Researcher: Which surface does this nanobody cover on its target, the small subunit of acetolactate synthase 2 from Gammaproteobacteria?

The target sequence is: MMHTLAITVQQRPEVLERVLRVTRHRGFTVTNMQMRLLDDASMALDMQVQAERAIELLSNQLDKLIDVTHCEVLTQASAKQRAHA

The starting binder is: QVQLQESGGGLVQAGGSLRLSCAASGYTSSSYHNAWYRQAPGKEREFVAAIYVKGSINYADSVKGRFTISRDNAKNTVYLQMNSLKPEDTAVYYCAARDPGSTSGYKYWGQGTQVTVSS

Modeller: It lies across the target's strands, from an acidic loop at D39 and D40 to helical residues D63 and R82. The binder's framework meets that loop, CDR2 sits by target T69, and CDR3 stretches from the loop to R82. Numbering is sequential along each chain, not by an antibody scheme. All structures and binding effects here are computed predictions, not measurements. Each step is compared with the template, the best design so far.

Researcher: Would you expect P100T, in CDR3, to loosen the binder's hold?

Modeller: No, the predicted hold is about the same. Proline rests against target H70 and makes a backbone hydrogen bond to T8. Threonine stays against H70 and trades that bond for hydrogen bonds to H70 and E72. The exchange seems to even out, and the template keeps proline.

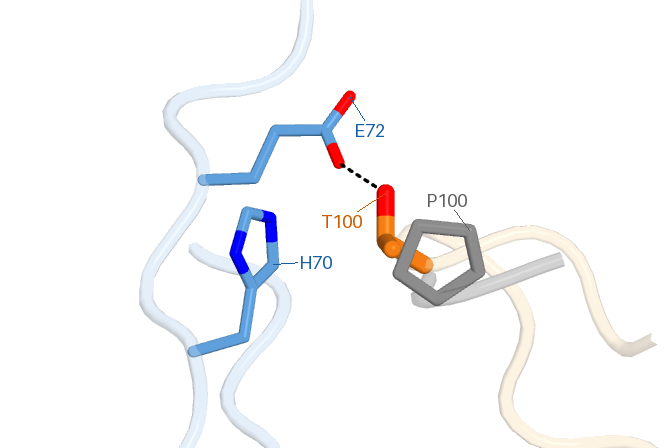
P100T beside target H70 and E72, with the old side chain gray, the new one orange and target residues blue. Here and below, any dashes link polar atoms that lie close in one sampled model; the description keeps to bonds found in a majority of the models.

Researcher: Can you tell me whether V53S+G101R damages the interface?

Modeller: No, it is predicted to benefit binding greatly. In CDR2, V53 has no steady contact, whereas serine hydrogen-bonds to target H70 and the T69 backbone. In CDR3, arginine keeps glycine's backbone bond to target R82 and lays a long side chain against E72 and L74. Either edit could supply the gain, which comes even though binder R98 loses its links to target D40 and S42. Both enter the template.

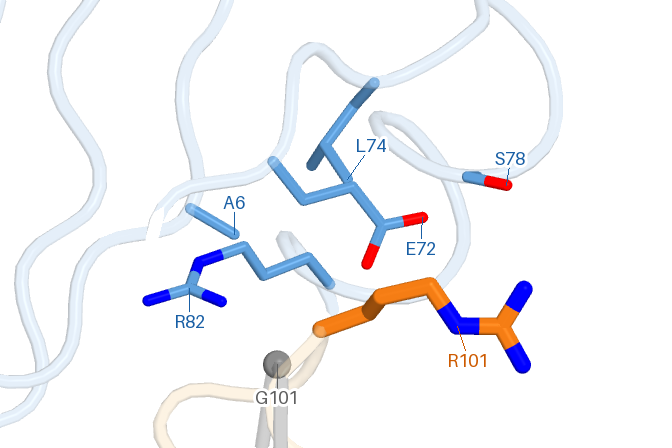
G101R with target E72, L74 and R82.

Researcher: Is it true that K54S+R101D would leave binding unaffected?

Modeller: No, predicted binding drops. K54, in CDR2, forms a salt bridge with target D63 and hydrogen-bonds to the D63 and V68 backbones, while serine only touches T69. Aspartate at 101 puts a negative charge close to target E72. Removing positive charges beside acidic residues plausibly hurts, though the two effects cannot be separated. Neither edit is kept.

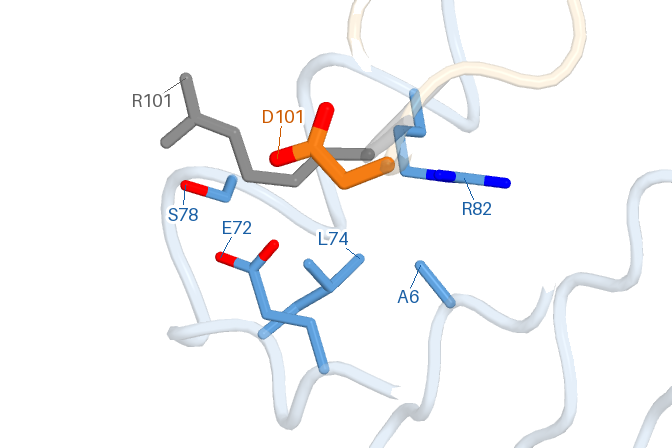
R101D with target E72, L74 and R82.

Researcher: Compare Y52H+R101T with the template: which binds more tightly?

Modeller: Neither; they look equivalent in the prediction. In CDR2, Y52 bonds to the target's D40 backbone and touches S42 and T69. Histidine gives up S42 but hydrogen-bonds to D40 and T69. Threonine preserves arginine's contacts with target E72, L74 and R82, which suggests that 101 can do without a positive charge. The template stays.

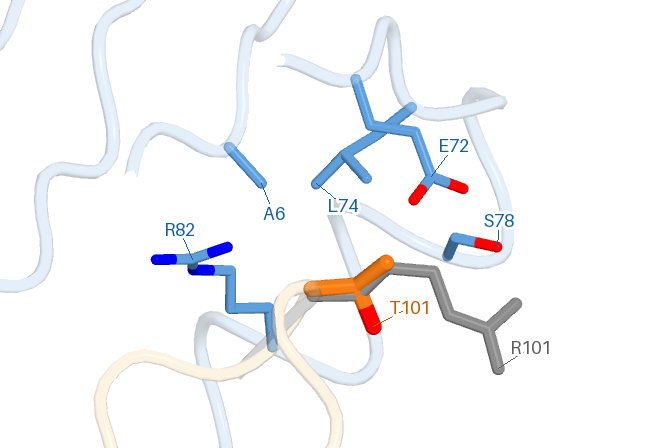
R101T with target E72, L74 and R82.

Researcher: In deciding what to keep, should we expect K54N+S56L to bind worse than the template?

Modeller: No, it is expected to bind about as well. Asparagine loses lysine's salt bridge to target D63, but keeps the V68 backbone bond and adds a backbone bond with T69. Nearby in CDR2, leucine leans on T69, which S56 only grazes. These contacts may compensate, or the salt bridge may matter little. Neither edit carries forward.

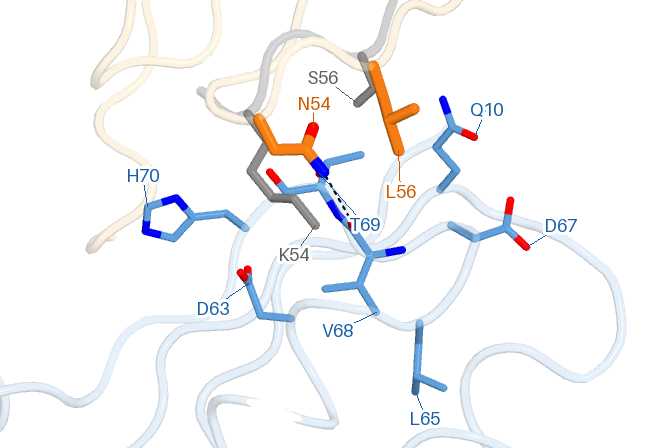
K54N+S56L with target Q10, D63, V68 and T69.

Researcher: Would you expect S53T+T103V to loosen the hold?

Modeller: No, it tightens the modelled hold. Threonine at 53 retains serine's hydrogen bonds and, with its extra methyl group, also nestles against target H70. In CDR3, T103 touches target R82, whereas valine settles on the strand at A44, L45 and D46. Closer nonpolar contact at either site could explain the gain, and both edits join the template.

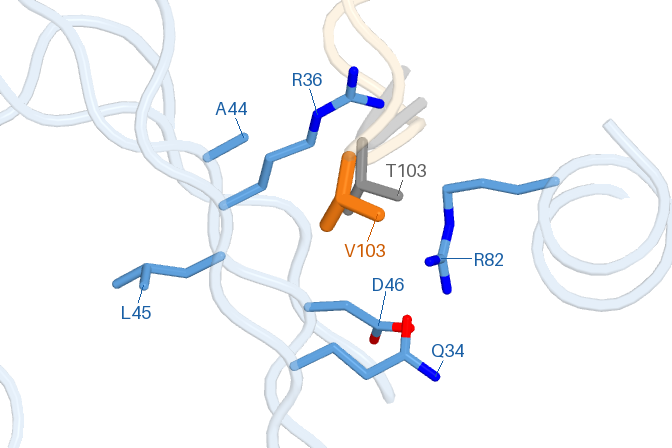
T103V with target A44, L45, D46 and R82.

Researcher: Can you tell me whether R101F+V103Q damages the interface?

Modeller: Yes, predicted binding suffers badly. Phenylalanine touches target L74 and R82 but lacks arginine's contact with E72. Glutamine loses valine's contact with target L45 while hydrogen-bonding to Q34, R36 and A44. Those bonds may not repay the cost of taking a polar amide out of water, but either edit could be responsible. Both are set aside.

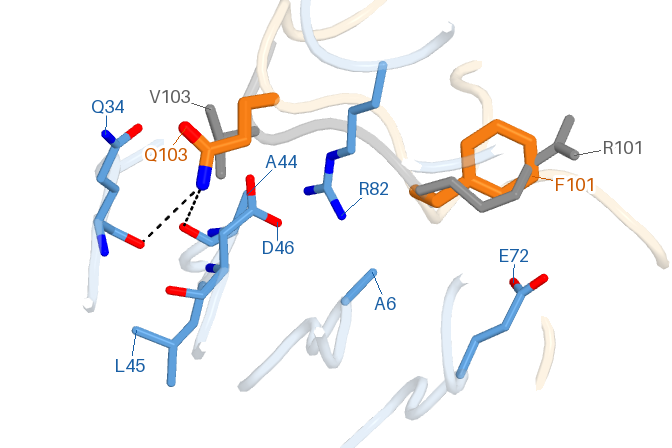
R101F+V103Q with target Q34, A44, L45, E72 and R82.

Researcher: Is it true that Y52H+T53S would leave binding unaffected?

Modeller: No, computed binding drops. Histidine again bonds to target D40 and T69, but lacks tyrosine's close fit against D40 and S42. Serine keeps the hydrogen bond to target H70, losing threonine's snug contact there and its bond to the T69 backbone. Since Y52H is tolerated alongside R101T, suspicion leans toward T53S, without proof. The template is unchanged.

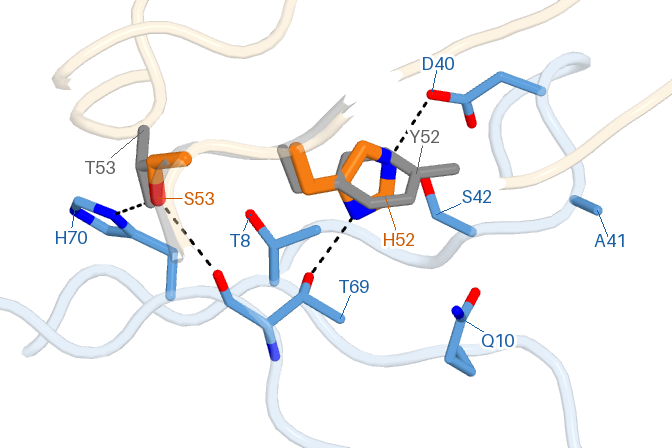
Y52H+T53S with target D40, S42, T69 and H70.

Researcher: Between T53S+R101S and the template, which binds more tightly?

Modeller: The template, by a wide predicted margin. Serine at 53 keeps threonine's hydrogen bonds this time, but no longer presses against target H70. Serine at 101 merely brushes target E72, L74 and R82, all of which arginine engages. Both side chains may be too small to fill their sites, and neither is kept.

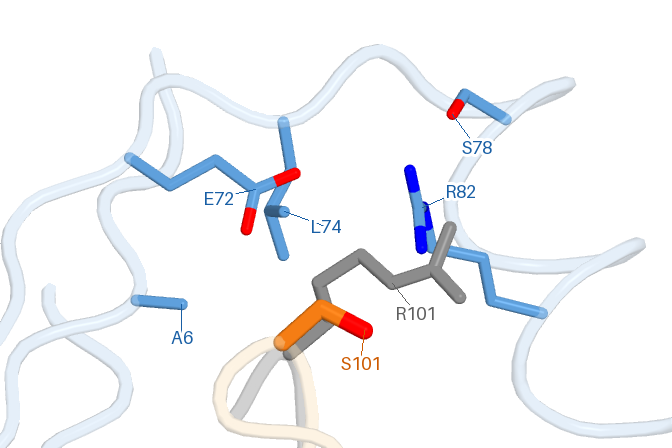
R101S with target A6, E72, L74 and R82.

Researcher: Should P100E+Y106E, both in CDR3, bind worse than the template?

Modeller: Yes, it is predicted to bind far worse. Y106 lies against target D40 and hydrogen-bonds to it, whereas glutamate brings a like charge close. E100 touches target H70 as proline does, but binder H33, in CDR1, loses its contacts with target T8 and H70. Repulsion from an acidic surface may be unsettling the wider interface. Both edits are dropped.

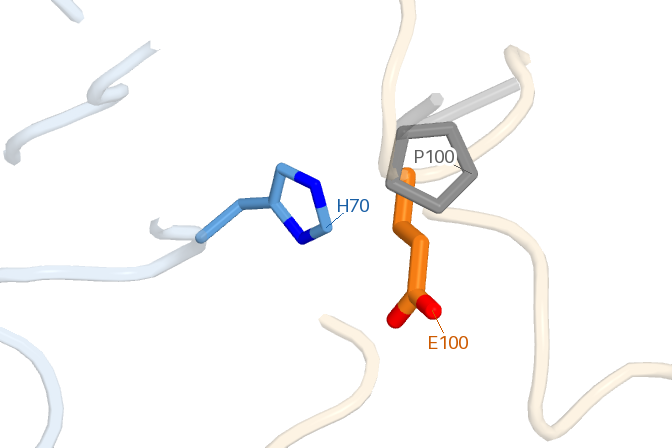
P100E beside target H70, with the old binder laid onto the new pose.

Researcher: Would you expect T53N+P100Q to loosen the hold?

Modeller: Yes, the predicted hold loosens sharply. Asparagine keeps threonine's bond to the target's T69 backbone but loses H70, while glutamine touches H70 in proline's place. Binder H33 again parts from target T8 and H70, now without any added charge. Longer side chains may disturb the fit around H70, where all three binder positions meet. The template stands.

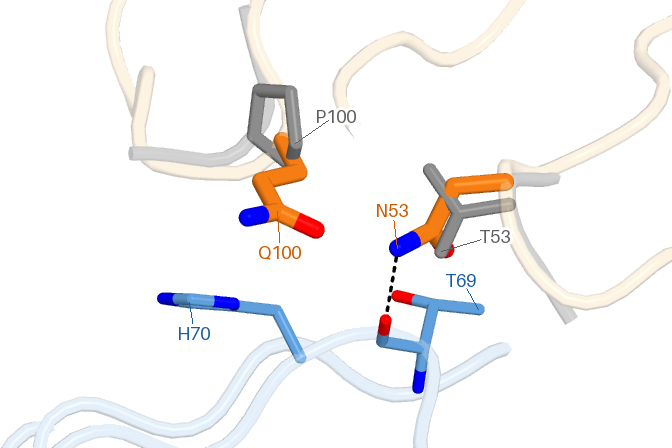
T53N+P100Q with target T69 and H70, the old binder laid onto the new pose.

Researcher: Can you tell me whether S102T damages the interface?

Modeller: No, binding is predicted to hold. This CDR3 serine rests against target R82, and threonine instead hydrogen-bonds to R82 through its own backbone. The added methyl group appears to offer nothing, so serine stays.

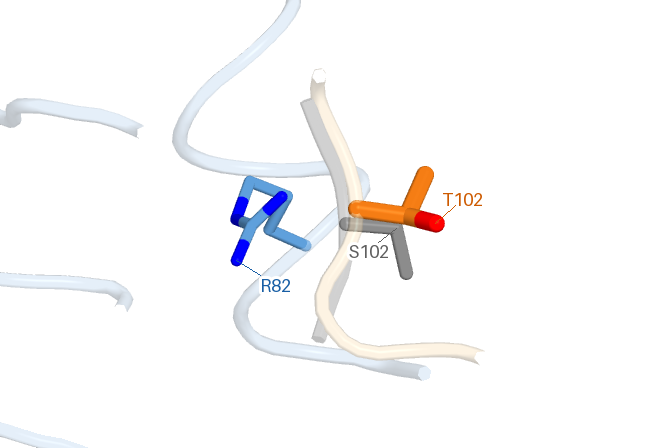
S102T beside target R82.

Researcher: Is it true that Y106N would leave binding unaffected?

Modeller: Yes, predicted binding is essentially unaffected. Asparagine makes no lasting contact, so tyrosine's interactions with target D40 disappear. Meanwhile binder R98 exchanges a bond to target T8 for a salt bridge with D40 and a bond to S42, perhaps compensating. This suggests that losing tyrosine does not by itself explain the P100E+Y106E result. The template keeps Y106.

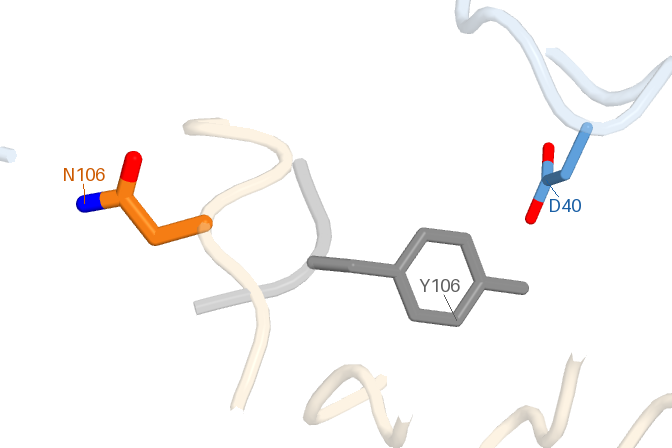
Y106N beside target D40.

Researcher: Compare T53M+S102W with the template: which binds more tightly?

Modeller: The template is predicted to be far tighter. Methionine still touches target H70, but has no hydroxyl to bond with H70 or the T69 backbone. Tryptophan extends serine's contact with target R82 to Q81 and A85, while binder V103 loses target A44 and L45. The missing hydrogen bonds, the added bulk or both may be responsible. Neither edit is kept.

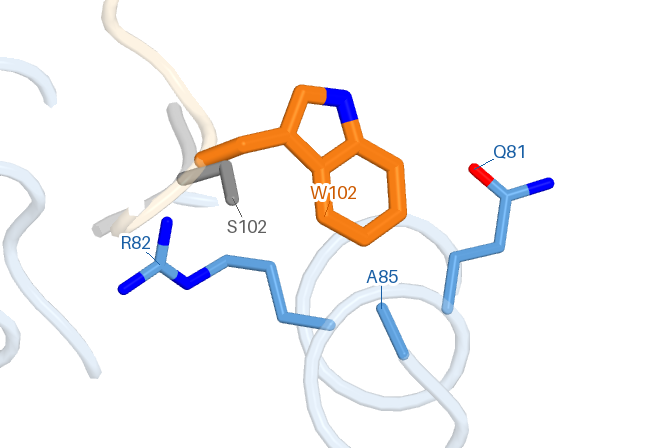
S102W with target Q81, R82 and A85.

Researcher: Should the Y52F variant bind worse than the template?

Modeller: No, it is predicted to bind better. Removing the hydroxyl costs the bond to the target's D40 backbone, but the ring still lies against D40, S42 and T69. Binder N58 gains bonds to target Q10 and the A41 backbone, and binder R98 swaps its T8 bond for the D40 salt bridge. As a lone edit, Y52F earns the credit, perhaps because the plain ring lets its neighbours settle better. It enters the template.

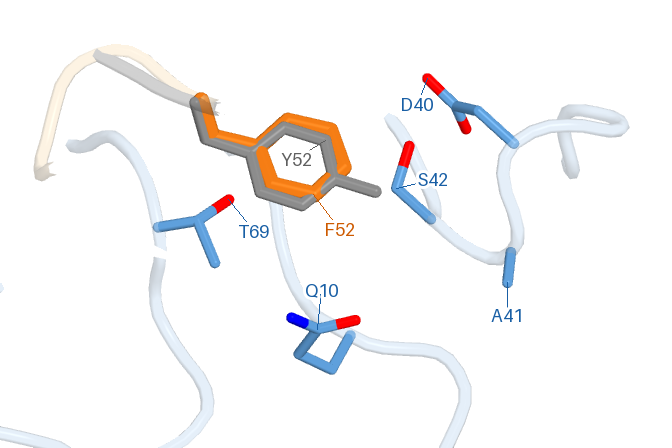
Y52F with target Q10, D40, S42 and T69.

Researcher: Would you expect I57L+R101Y to loosen the hold?

Modeller: Yes, it loosens in the prediction. Isoleucine and leucine at 57, in CDR2, both only skim target Q10. Tyrosine keeps arginine's contacts with target E72 and L74, hydrogen-bonds to E72 and reaches S78 and R82, so the local contacts do not explain the drop. Binder R98 loses its D40 salt bridge, but that also happens with V53S+G101R. Neither edit is kept.

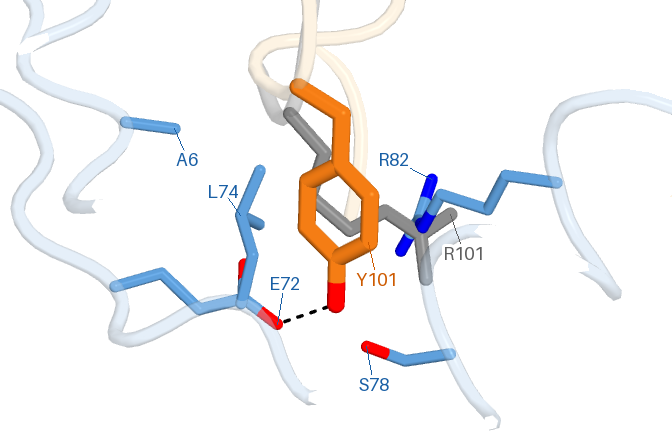
R101Y with target E72, L74, S78 and R82.

Researcher: Which design ranks highest overall?

Modeller: The one carrying Y52F+V53T+G101R+T103V. Its interface is confidently modelled, and it is predicted to bind far better than the start.

Its sequence is: QVQLQESGGGLVQAGGSLRLSCAASGYTSSSYHNAWYRQAPGKEREFVAAIFTKGSINYADSVKGRFTISRDNAKNTVYLQMNSLKPEDTAVYYCAARDPRSVSGYKYWGQGTQVTVSS

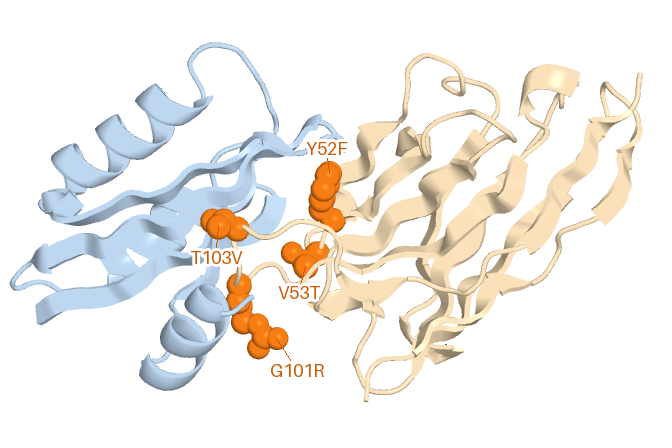
The whole final complex, target pale blue and binder pale orange, with the side chains of Y52F+V53T+G101R+T103V as orange spheres.

Researcher: What does this target want from a binder?

Modeller: In CDR2, the predictions favor a plain aromatic ring at 52, against target D40, S42 and T69, and threonine at 53, which both hydrogen-bonds to H70 and fits against it. In CDR3, they favor a compact nonpolar valine at 103, on target A44 to D46, and arginine at 101, across E72 and L74, though threonine may serve there too. Only the preference at 52 rests on an isolated edit. Around these, binder H33 meets target T8 and H70, K54 pairs with target D63, and binder Y37, F47 and R98 hold the acidic loop.

Modest edits at binder 54, 56, 100, 102 and 106 can be tolerated. Judging from paired edits, the predictions disfavor acidic side chains near target D40 or E72, longer side chains at 53 and 100, serine or aromatic rings at 101, tryptophan at 102 and glutamine at 103. They favor side chains that fit closely over those that simply add hydrogen bonds.